Biochemist: A proline sits in a loop beside a helix and a short strand on our target, the FeoA-like domain protein from Petrotoga. The binder is a nanobody, and both chains are numbered sequentially.

Target: MYLIELHNGDKAIVKRINGGTNLTRRLLQMGVIPGVEIKVIRNNKYGPMILEIFGNKVMIGRGMASAIEVG

Starting nanobody: QVQLQESGGGLVQAGDSLRLSCAASGRTSSIYLVGWFRQAPGKEREFVAGIWLLVGVTHYADFVKGRFTISRDNVKNTVYLQMNSLKPEDTAVYYCAAQTKVTDGRRTEEYSYWGQGTQVTVSS

Folding the sequences together gives this model.
């Protein structure tokens, strides 16, 4: 299951990042790390998603979100 | 290619501390996660601790219960496992492993590179 499939208020654990080196490093630095819980604050199915990670709101584009497997 | 070399194992008494080192060489820039595993005689290799090299985030197996601490020195390309309050049940060969994919790193099949292992023996 991928992050972009989740709905507002959903929570999930990061399982895997499927991307190139630059994308992967950016996601890790933003706190998107396997084993970490993410809450979806907003996913309107277009435009950026808003997540909560470690209590902070983070905006992520759909391209980057499509690389994140959750469980 | 990445090479990993563990060191610091030995024979100690219950209650003692020991620090293991995992020195990495070769194409180390491709490594995202280093993990420590251990294998006691007759048992499967089990996860102990892991560290995400870029950000320094750590995670531990439940049995560690604050007794072990994983850390890194990115300048020396070395990861450490500080083991305190050792018990006889901690007796095992300890392996470091490196992951070039980005998964949770708790299973042995997720790691591409392995060290040769270092023996830790804890007597009562």
């Amino acid at each position: 299951m991928y992050l972009i499939e989740l709905h507002n208020g959903d929570k999930a654990i990061v399982k895997r990042i499927n991307g190139g080196t630059n994308l992967t490093r950016r996601l890790l630095q933003m706190g998107v790390i396997p084993g970490v819980e993410i809450k979806v604050i907003r996913n309107n199915k277009y435009g950026p998603m808003i997540l909560e990670i470690f209590g902070n709101k983070v905006m992520i584009g759909r391209g980057m979100a499509s690389a994140i497997e959750v469980g | 290619q990445v090479q990993l070399q563990e060191s610091g194992g030995g024979l100690v008494q219950a209650g003692d501390s020991l620090r293991l080192s995992c020195a990495a060489s070769g194409r180390t820039s491709s490594i995202y996660l280093v993990g420590w595993f251990r294998q006691a005689p007759g048992k499967e290799r089990e996860f102990v601790a892991g560290i995400w090299l870029l950000v320094g985030v750590t995670h531990y197996a439940d049995f560690v219960k604050g007794r072990f601490t994983i850390s890194r020195d990115n300048v020396k390309n070395t990861v450490y496992l500080q083991m305190n309050s050792l018990k006889p049940e901690d007796t095992a060969v300890y392996y470091c492993a490196a992951q070039t994919k980005v998964t949770d790193g708790r299973r042995t099949e997720e790691y591409s590179y392995w060290g040769q292992g270092t023996q830790v023996t804890v007597s009562s």

Structural biologist: That proline is the target's P34, next to I33. The helix presents T21, T24, R25, L28 and Q29, and the strand carries K15, R16 and I17. Every structure and binding effect here is computed, not measured.

Biochemist: What happens with Y32→G in the nanobody's CDR1, plus V102→H in CDR3?

Structural biologist: Predicted binding is far weaker, and no reliable pose emerges. Y32 originally rests against the target's T24, while V102 nestles among I17, T24 and P34 and forms a backbone hydrogen bond with I17. Losing the ring or crowding that niche could each be responsible.

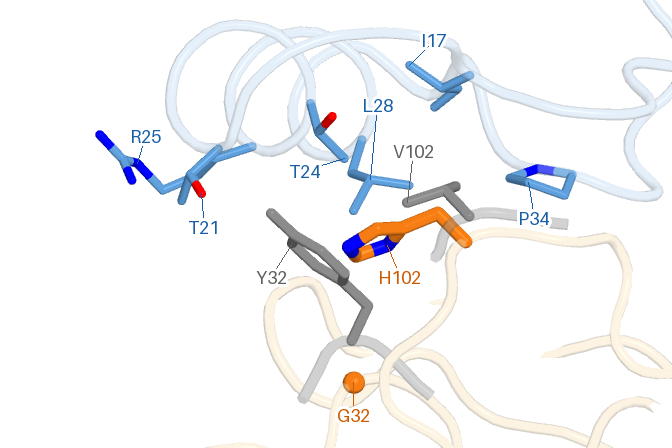
Y32→G and V102→H near target I17, T24 and P34, with old side chains gray, new ones orange and target residues blue. Dashes in these pictures mark polar contacts in a single prediction; a bond that most other predictions lack is treated as absent in the text.

Biochemist: How about L54→F, in CDR2?

Structural biologist: It underperforms in silico. Leucine touches the target's R25 and Q29, whereas phenylalanine keeps only R25. The nanobody's V55 picks up target L28, but the flat ring seems a poorer fit to the helix.

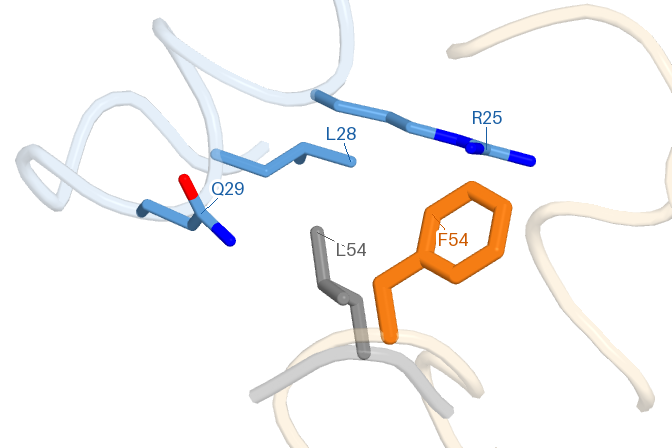
L54→F beside target R25, L28 and Q29.

Biochemist: And L54→V?

Structural biologist: This mutant is predicted to bind worse. Valine still reaches the target's R25 and Q29, so the contacts don't explain it. Perhaps the shorter side chain fills the space less snugly.

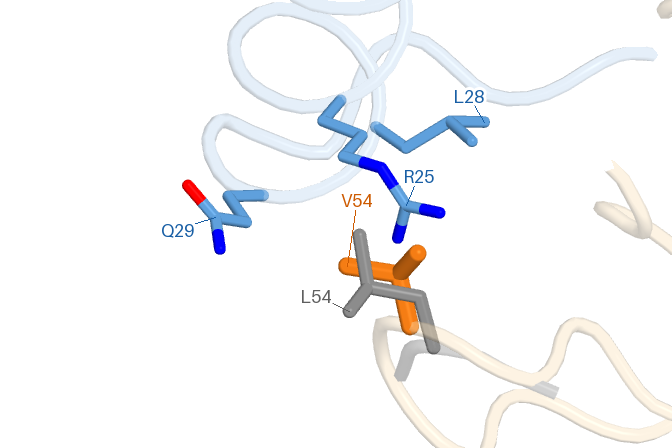
L54→V beside target R25, L28 and Q29.

Biochemist: What does T103→Q do in CDR3?

Structural biologist: It is predicted to boost binding, and becomes the baseline. Both residues lie against the target's R16, though glutamine's longer, polar side chain may suit arginine better. Elsewhere, the nanobody's V102 gains target L28, and its V55 loses Q29.

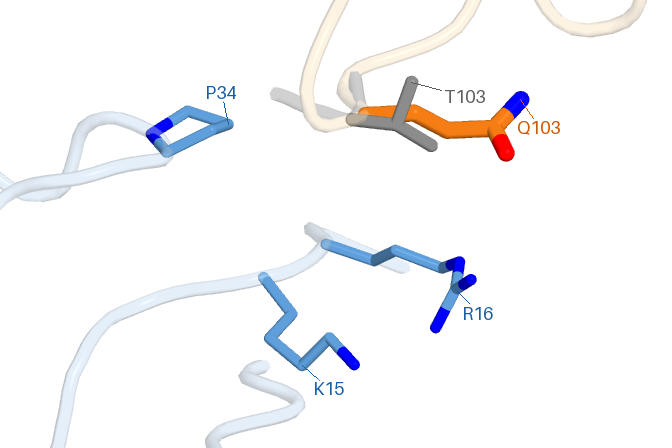
T103→Q with target K15, R16 and P34.

Biochemist: Next door, V102→Q?

Structural biologist: The mutant is expected to be a much weaker binder, with no trustworthy placement on the target. Valine sits among the target's I17, T24, L28 and P34. That largely nonpolar niche probably has little to offer a long side chain ending in an amide.

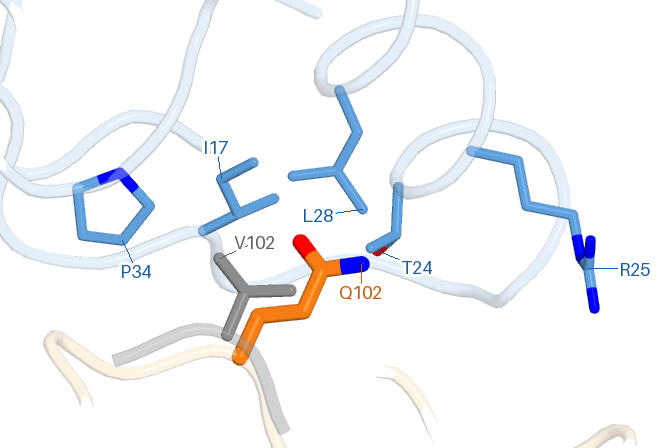
V102→Q laid onto the earlier design's pose, near target I17, T24, L28 and P34.

Biochemist: Suppose we combine W52→Y and V55→D in CDR2.

Structural biologist: Predicted binding drops sharply, and the pose becomes uncertain. In the baseline, W52 covers the target's L28, I33 and P34, and V55 touches I33. A smaller ring and a new charge could both hurt on this hydrophobic patch, but their effects can't be separated.

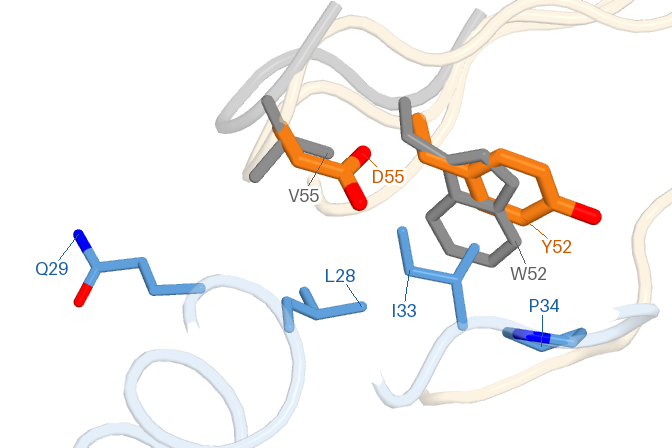
W52→Y and V55→D laid onto the earlier design's pose, near target L28, I33 and P34.

Biochemist: What about D104→Q in CDR3?

Structural biologist: Predicted binding is essentially unchanged, so the baseline keeps D104. Aspartate only grazes the target's K15 and P34, and glutamine brushes those and G35. Neither appears to contribute much.

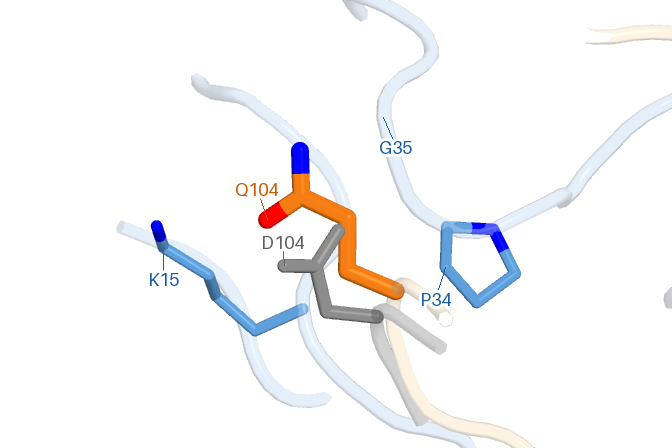
D104→Q near target K15, P34 and G35.

Biochemist: And H59→F, in CDR2?

Structural biologist: It outperforms the baseline in silico and is carried forward with Q103. Neither residue makes lasting contact with the target, so the cause is unclear and may be indirect. The nanobody's V55 regains target Q29, while its W52 loses L28.

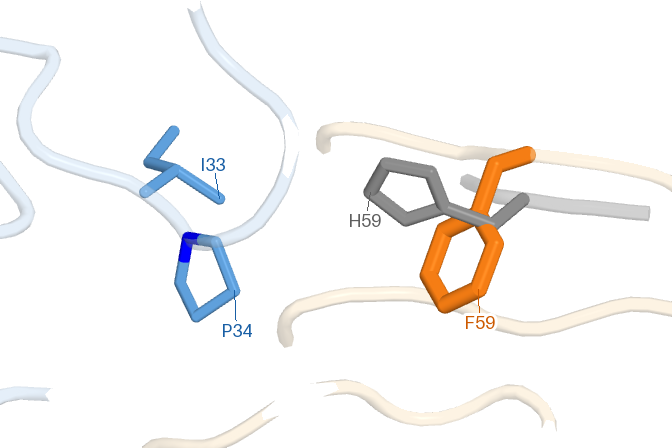
H59→F with target I33 and P34.

Biochemist: How does L54→V fare alongside D104→R?

Structural biologist: The pair is predicted to bind far worse. Valine keeps leucine's target partners, now R25, L28 and Q29. Arginine settles against P34 but brings positive charge near the target's K15. That may add to the cost seen earlier for valine, although arginine is never tried alone.

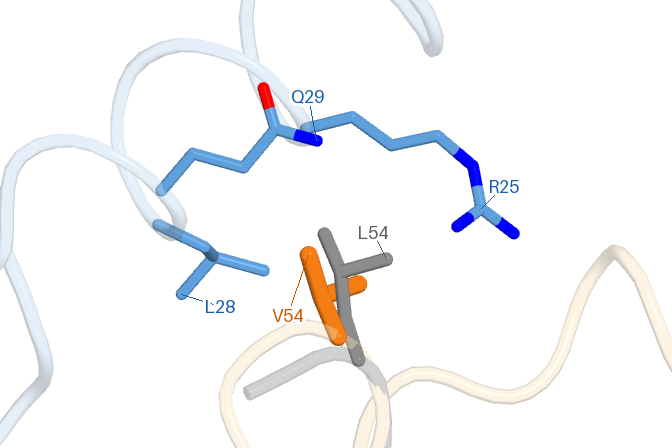
L54→V beside target R25, L28 and Q29.

Biochemist: What if the side chain goes altogether, with L54→G?

Structural biologist: That is predicted to diminish binding greatly. Glycine has no stable hold on the target's R25, L28 or Q29. The nanobody's W52 recovers L28, but this apparently can't replace leucine's coverage of the helix.

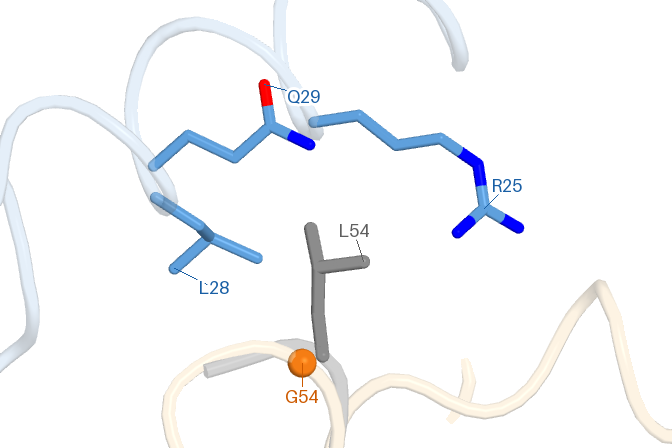
L54→G beside target R25, L28 and Q29.

Biochemist: And L54→V with Q103→T?

Structural biologist: This mutant underperforms badly in silico. Valine again retains the helix contacts. In the current baseline, Q103 hydrogen-bonds to the target's R16, and threonine keeps the contact without the bond. Each residue also compares unfavorably in a single substitution, so both plausibly contribute.

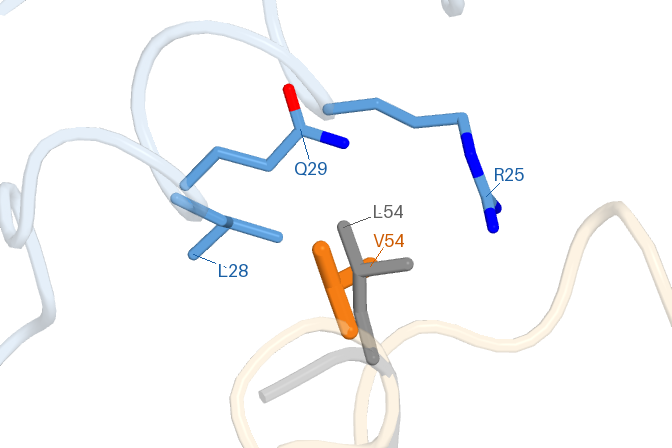
L54→V with target R25, L28 and Q29.

Biochemist: Back in CDR1, what does Y32→S do?

Structural biologist: Predicted binding is much weaker. Tyrosine leans on the target's T24 and L28, while serine makes no consistent contact. The nanobody's L54 also loses Q29 and its V102 loses L28, though V55 gains L28. The ring may both cover the helix and steady the neighboring loops.

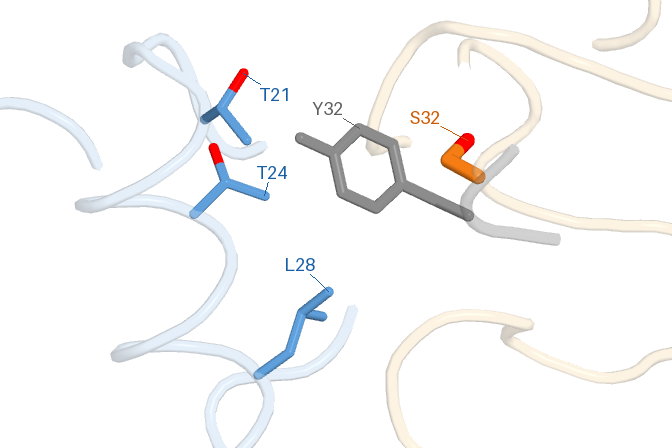
Y32→S near target T21, T24 and L28.

Biochemist: What about Y32→W together with D104→E?

Structural biologist: This is expected to be a stronger binder, and both substitutions join the baseline. Tryptophan keeps the target's T24 and L28 and extends to T21 and R25. Glutamate, longer than aspartate, lies against K15 and P34, forming a salt bridge and a backbone hydrogen bond with K15. Target L28 also trades the nanobody's V102 for V55. Both substitutions look useful, but neither can be credited alone.

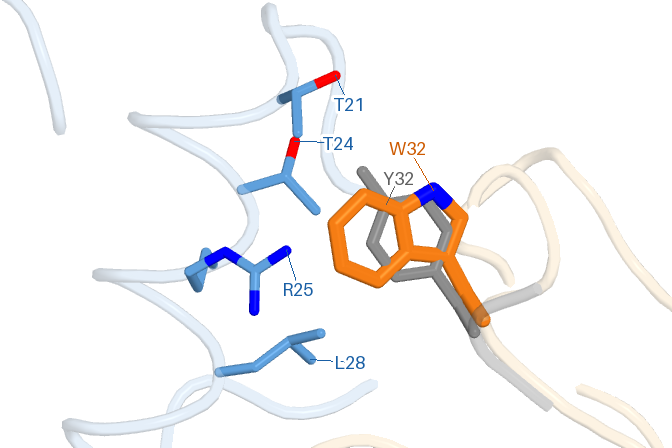
Y32→W beside target T21, T24, R25 and L28.

Biochemist: Then W52→I with E104→Y?

Structural biologist: It is predicted to bind much worse, with no dependable pose. The mutant gives up both the broad ring over the target's I33 and P34 and the charge that pairs with K15. Either loss could matter.

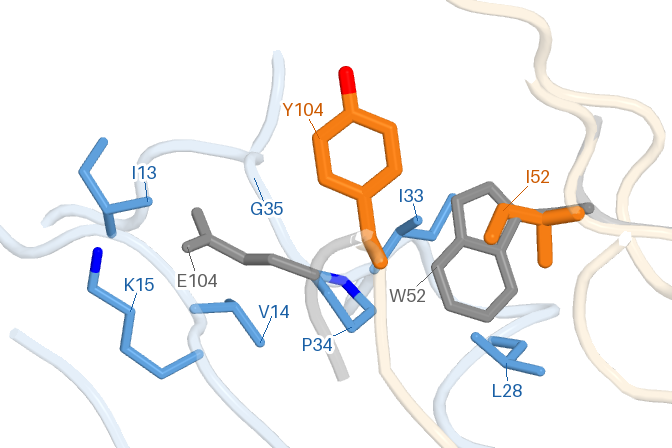
W52→I and E104→Y laid onto the earlier design's pose, near target K15, I33 and P34.

Biochemist: How does V57→P do in CDR2?

Structural biologist: It is predicted to diminish binding. Valine sits against the target's I33, which proline only skims, and the nanobody's Q103 loses its hydrogen bond to R16. Proline's constrained backbone may shift how the nanobody sits.

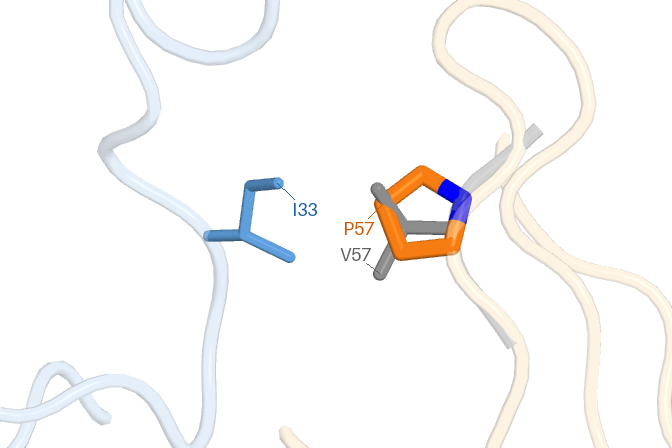
V57→P beside target I33.

Biochemist: And W32→D with L54→W?

Structural biologist: The mutant falls far behind the baseline in silico. Aspartate forms a salt bridge with the target's R25 but gives up tryptophan's broad contact along the helix. W54 touches only R25, losing L28 and Q29. The nanobody's S29 gains a backbone hydrogen bond to R25, yet these polar gains apparently can't offset the lost packing.

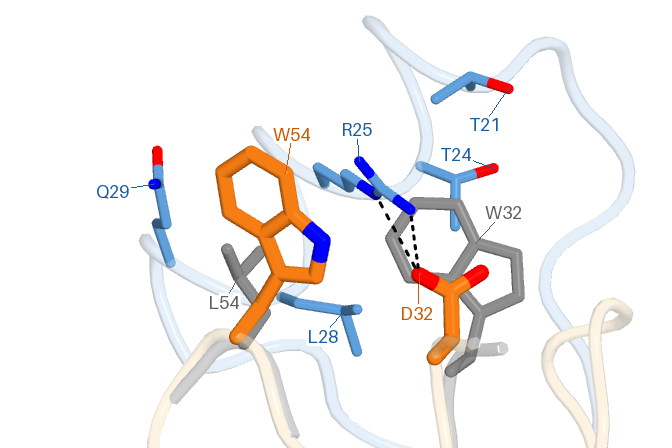
W32→D and L54→W along target T21, T24, R25, L28 and Q29.

Biochemist: What about L54→D with V102→T?

Structural biologist: Predicted binding is far weaker. D54 forms a salt bridge with the target's R25 but abandons L28 and Q29. T102 keeps the backbone bond to I17 and adds another hydrogen bond to its backbone, yet loses valine's snug fit against I17, T24 and P34. The nanobody's W52 gains L28, and its E104 gains G35 but loses the backbone bond to K15. Again, polar bonds seem a poor trade for nonpolar contact.

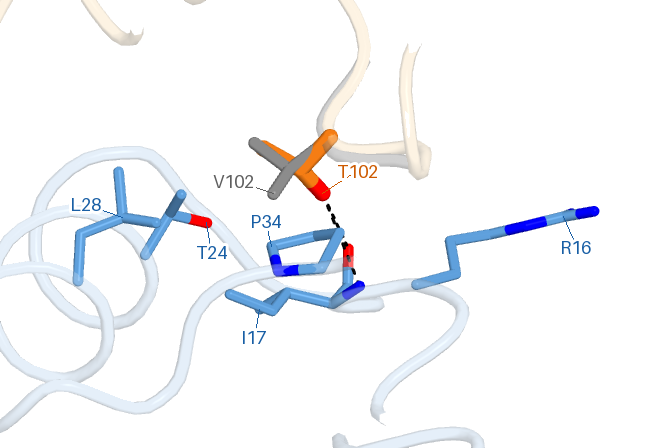
V102→T near target I17, T24, L28 and P34.

Biochemist: And L54→R with V55→S?

Structural biologist: This is expected to be a far weaker binder, and its position on the target is unresolved. Both original residues cover the target's L28 and Q29, with L54 also on R25. Arginine could be repelled by R25, and serine offers little hydrophobic surface, though their shares are unknown.

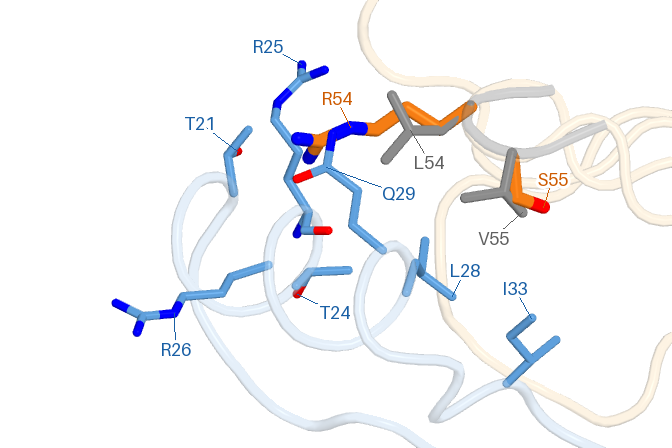
L54→R and V55→S laid onto the earlier design's pose, near target R25, L28 and Q29.

Biochemist: Which design comes out best overall?

Structural biologist: The one carrying Y32→W, H59→F, T103→Q and D104→E. It is predicted to bind far better than the starting nanobody, with a confidently modelled interface.

Final nanobody: QVQLQESGGGLVQAGDSLRLSCAASGRTSSIWLVGWFRQAPGKEREFVAGIWLLVGVTFYADFVKGRFTISRDNVKNTVYLQMNSLKPEDTAVYYCAAQTKVQEGRRTEEYSYWGQGTQVTVSS

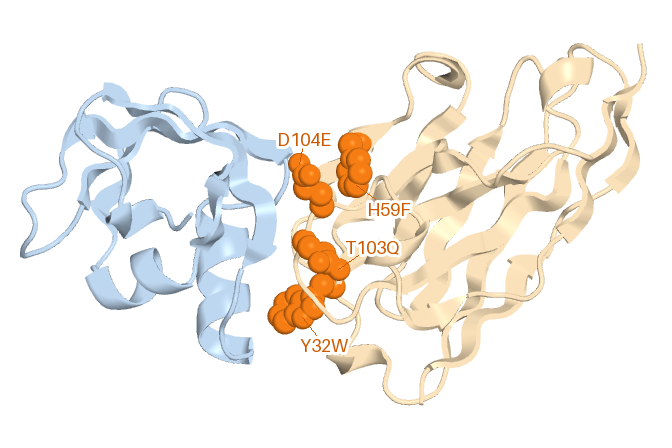
The final complex, with the target pale blue, the nanobody pale orange and side chains that differ from the start as orange spheres.

Biochemist: So what does this target want from a binder?

Structural biologist: The predictions favor nonpolar coverage of its helix and proline loop. On the nanobody, that means a large aromatic residue at 32 and leucine at 54, which beats both valine and phenylalanine. V55 adds contact with the helix, while W52 and V57 cover the loop, though the evidence at 52 and 55 comes only from paired substitutions. Compact V102 fits among the target's I17, T24 and P34 while bonding to the strand's backbone.

Along that strand, the predictions favor longer polar side chains: glutamine at 103 for the target's R16 and, with less certainty, glutamate at 104 for K15. Phenylalanine at 59 is favored without an evident contact. They argue against small residues at 32 or 54, polar ones at 102, proline at 57, and giving up packing on the helix for a salt bridge to the target's R25.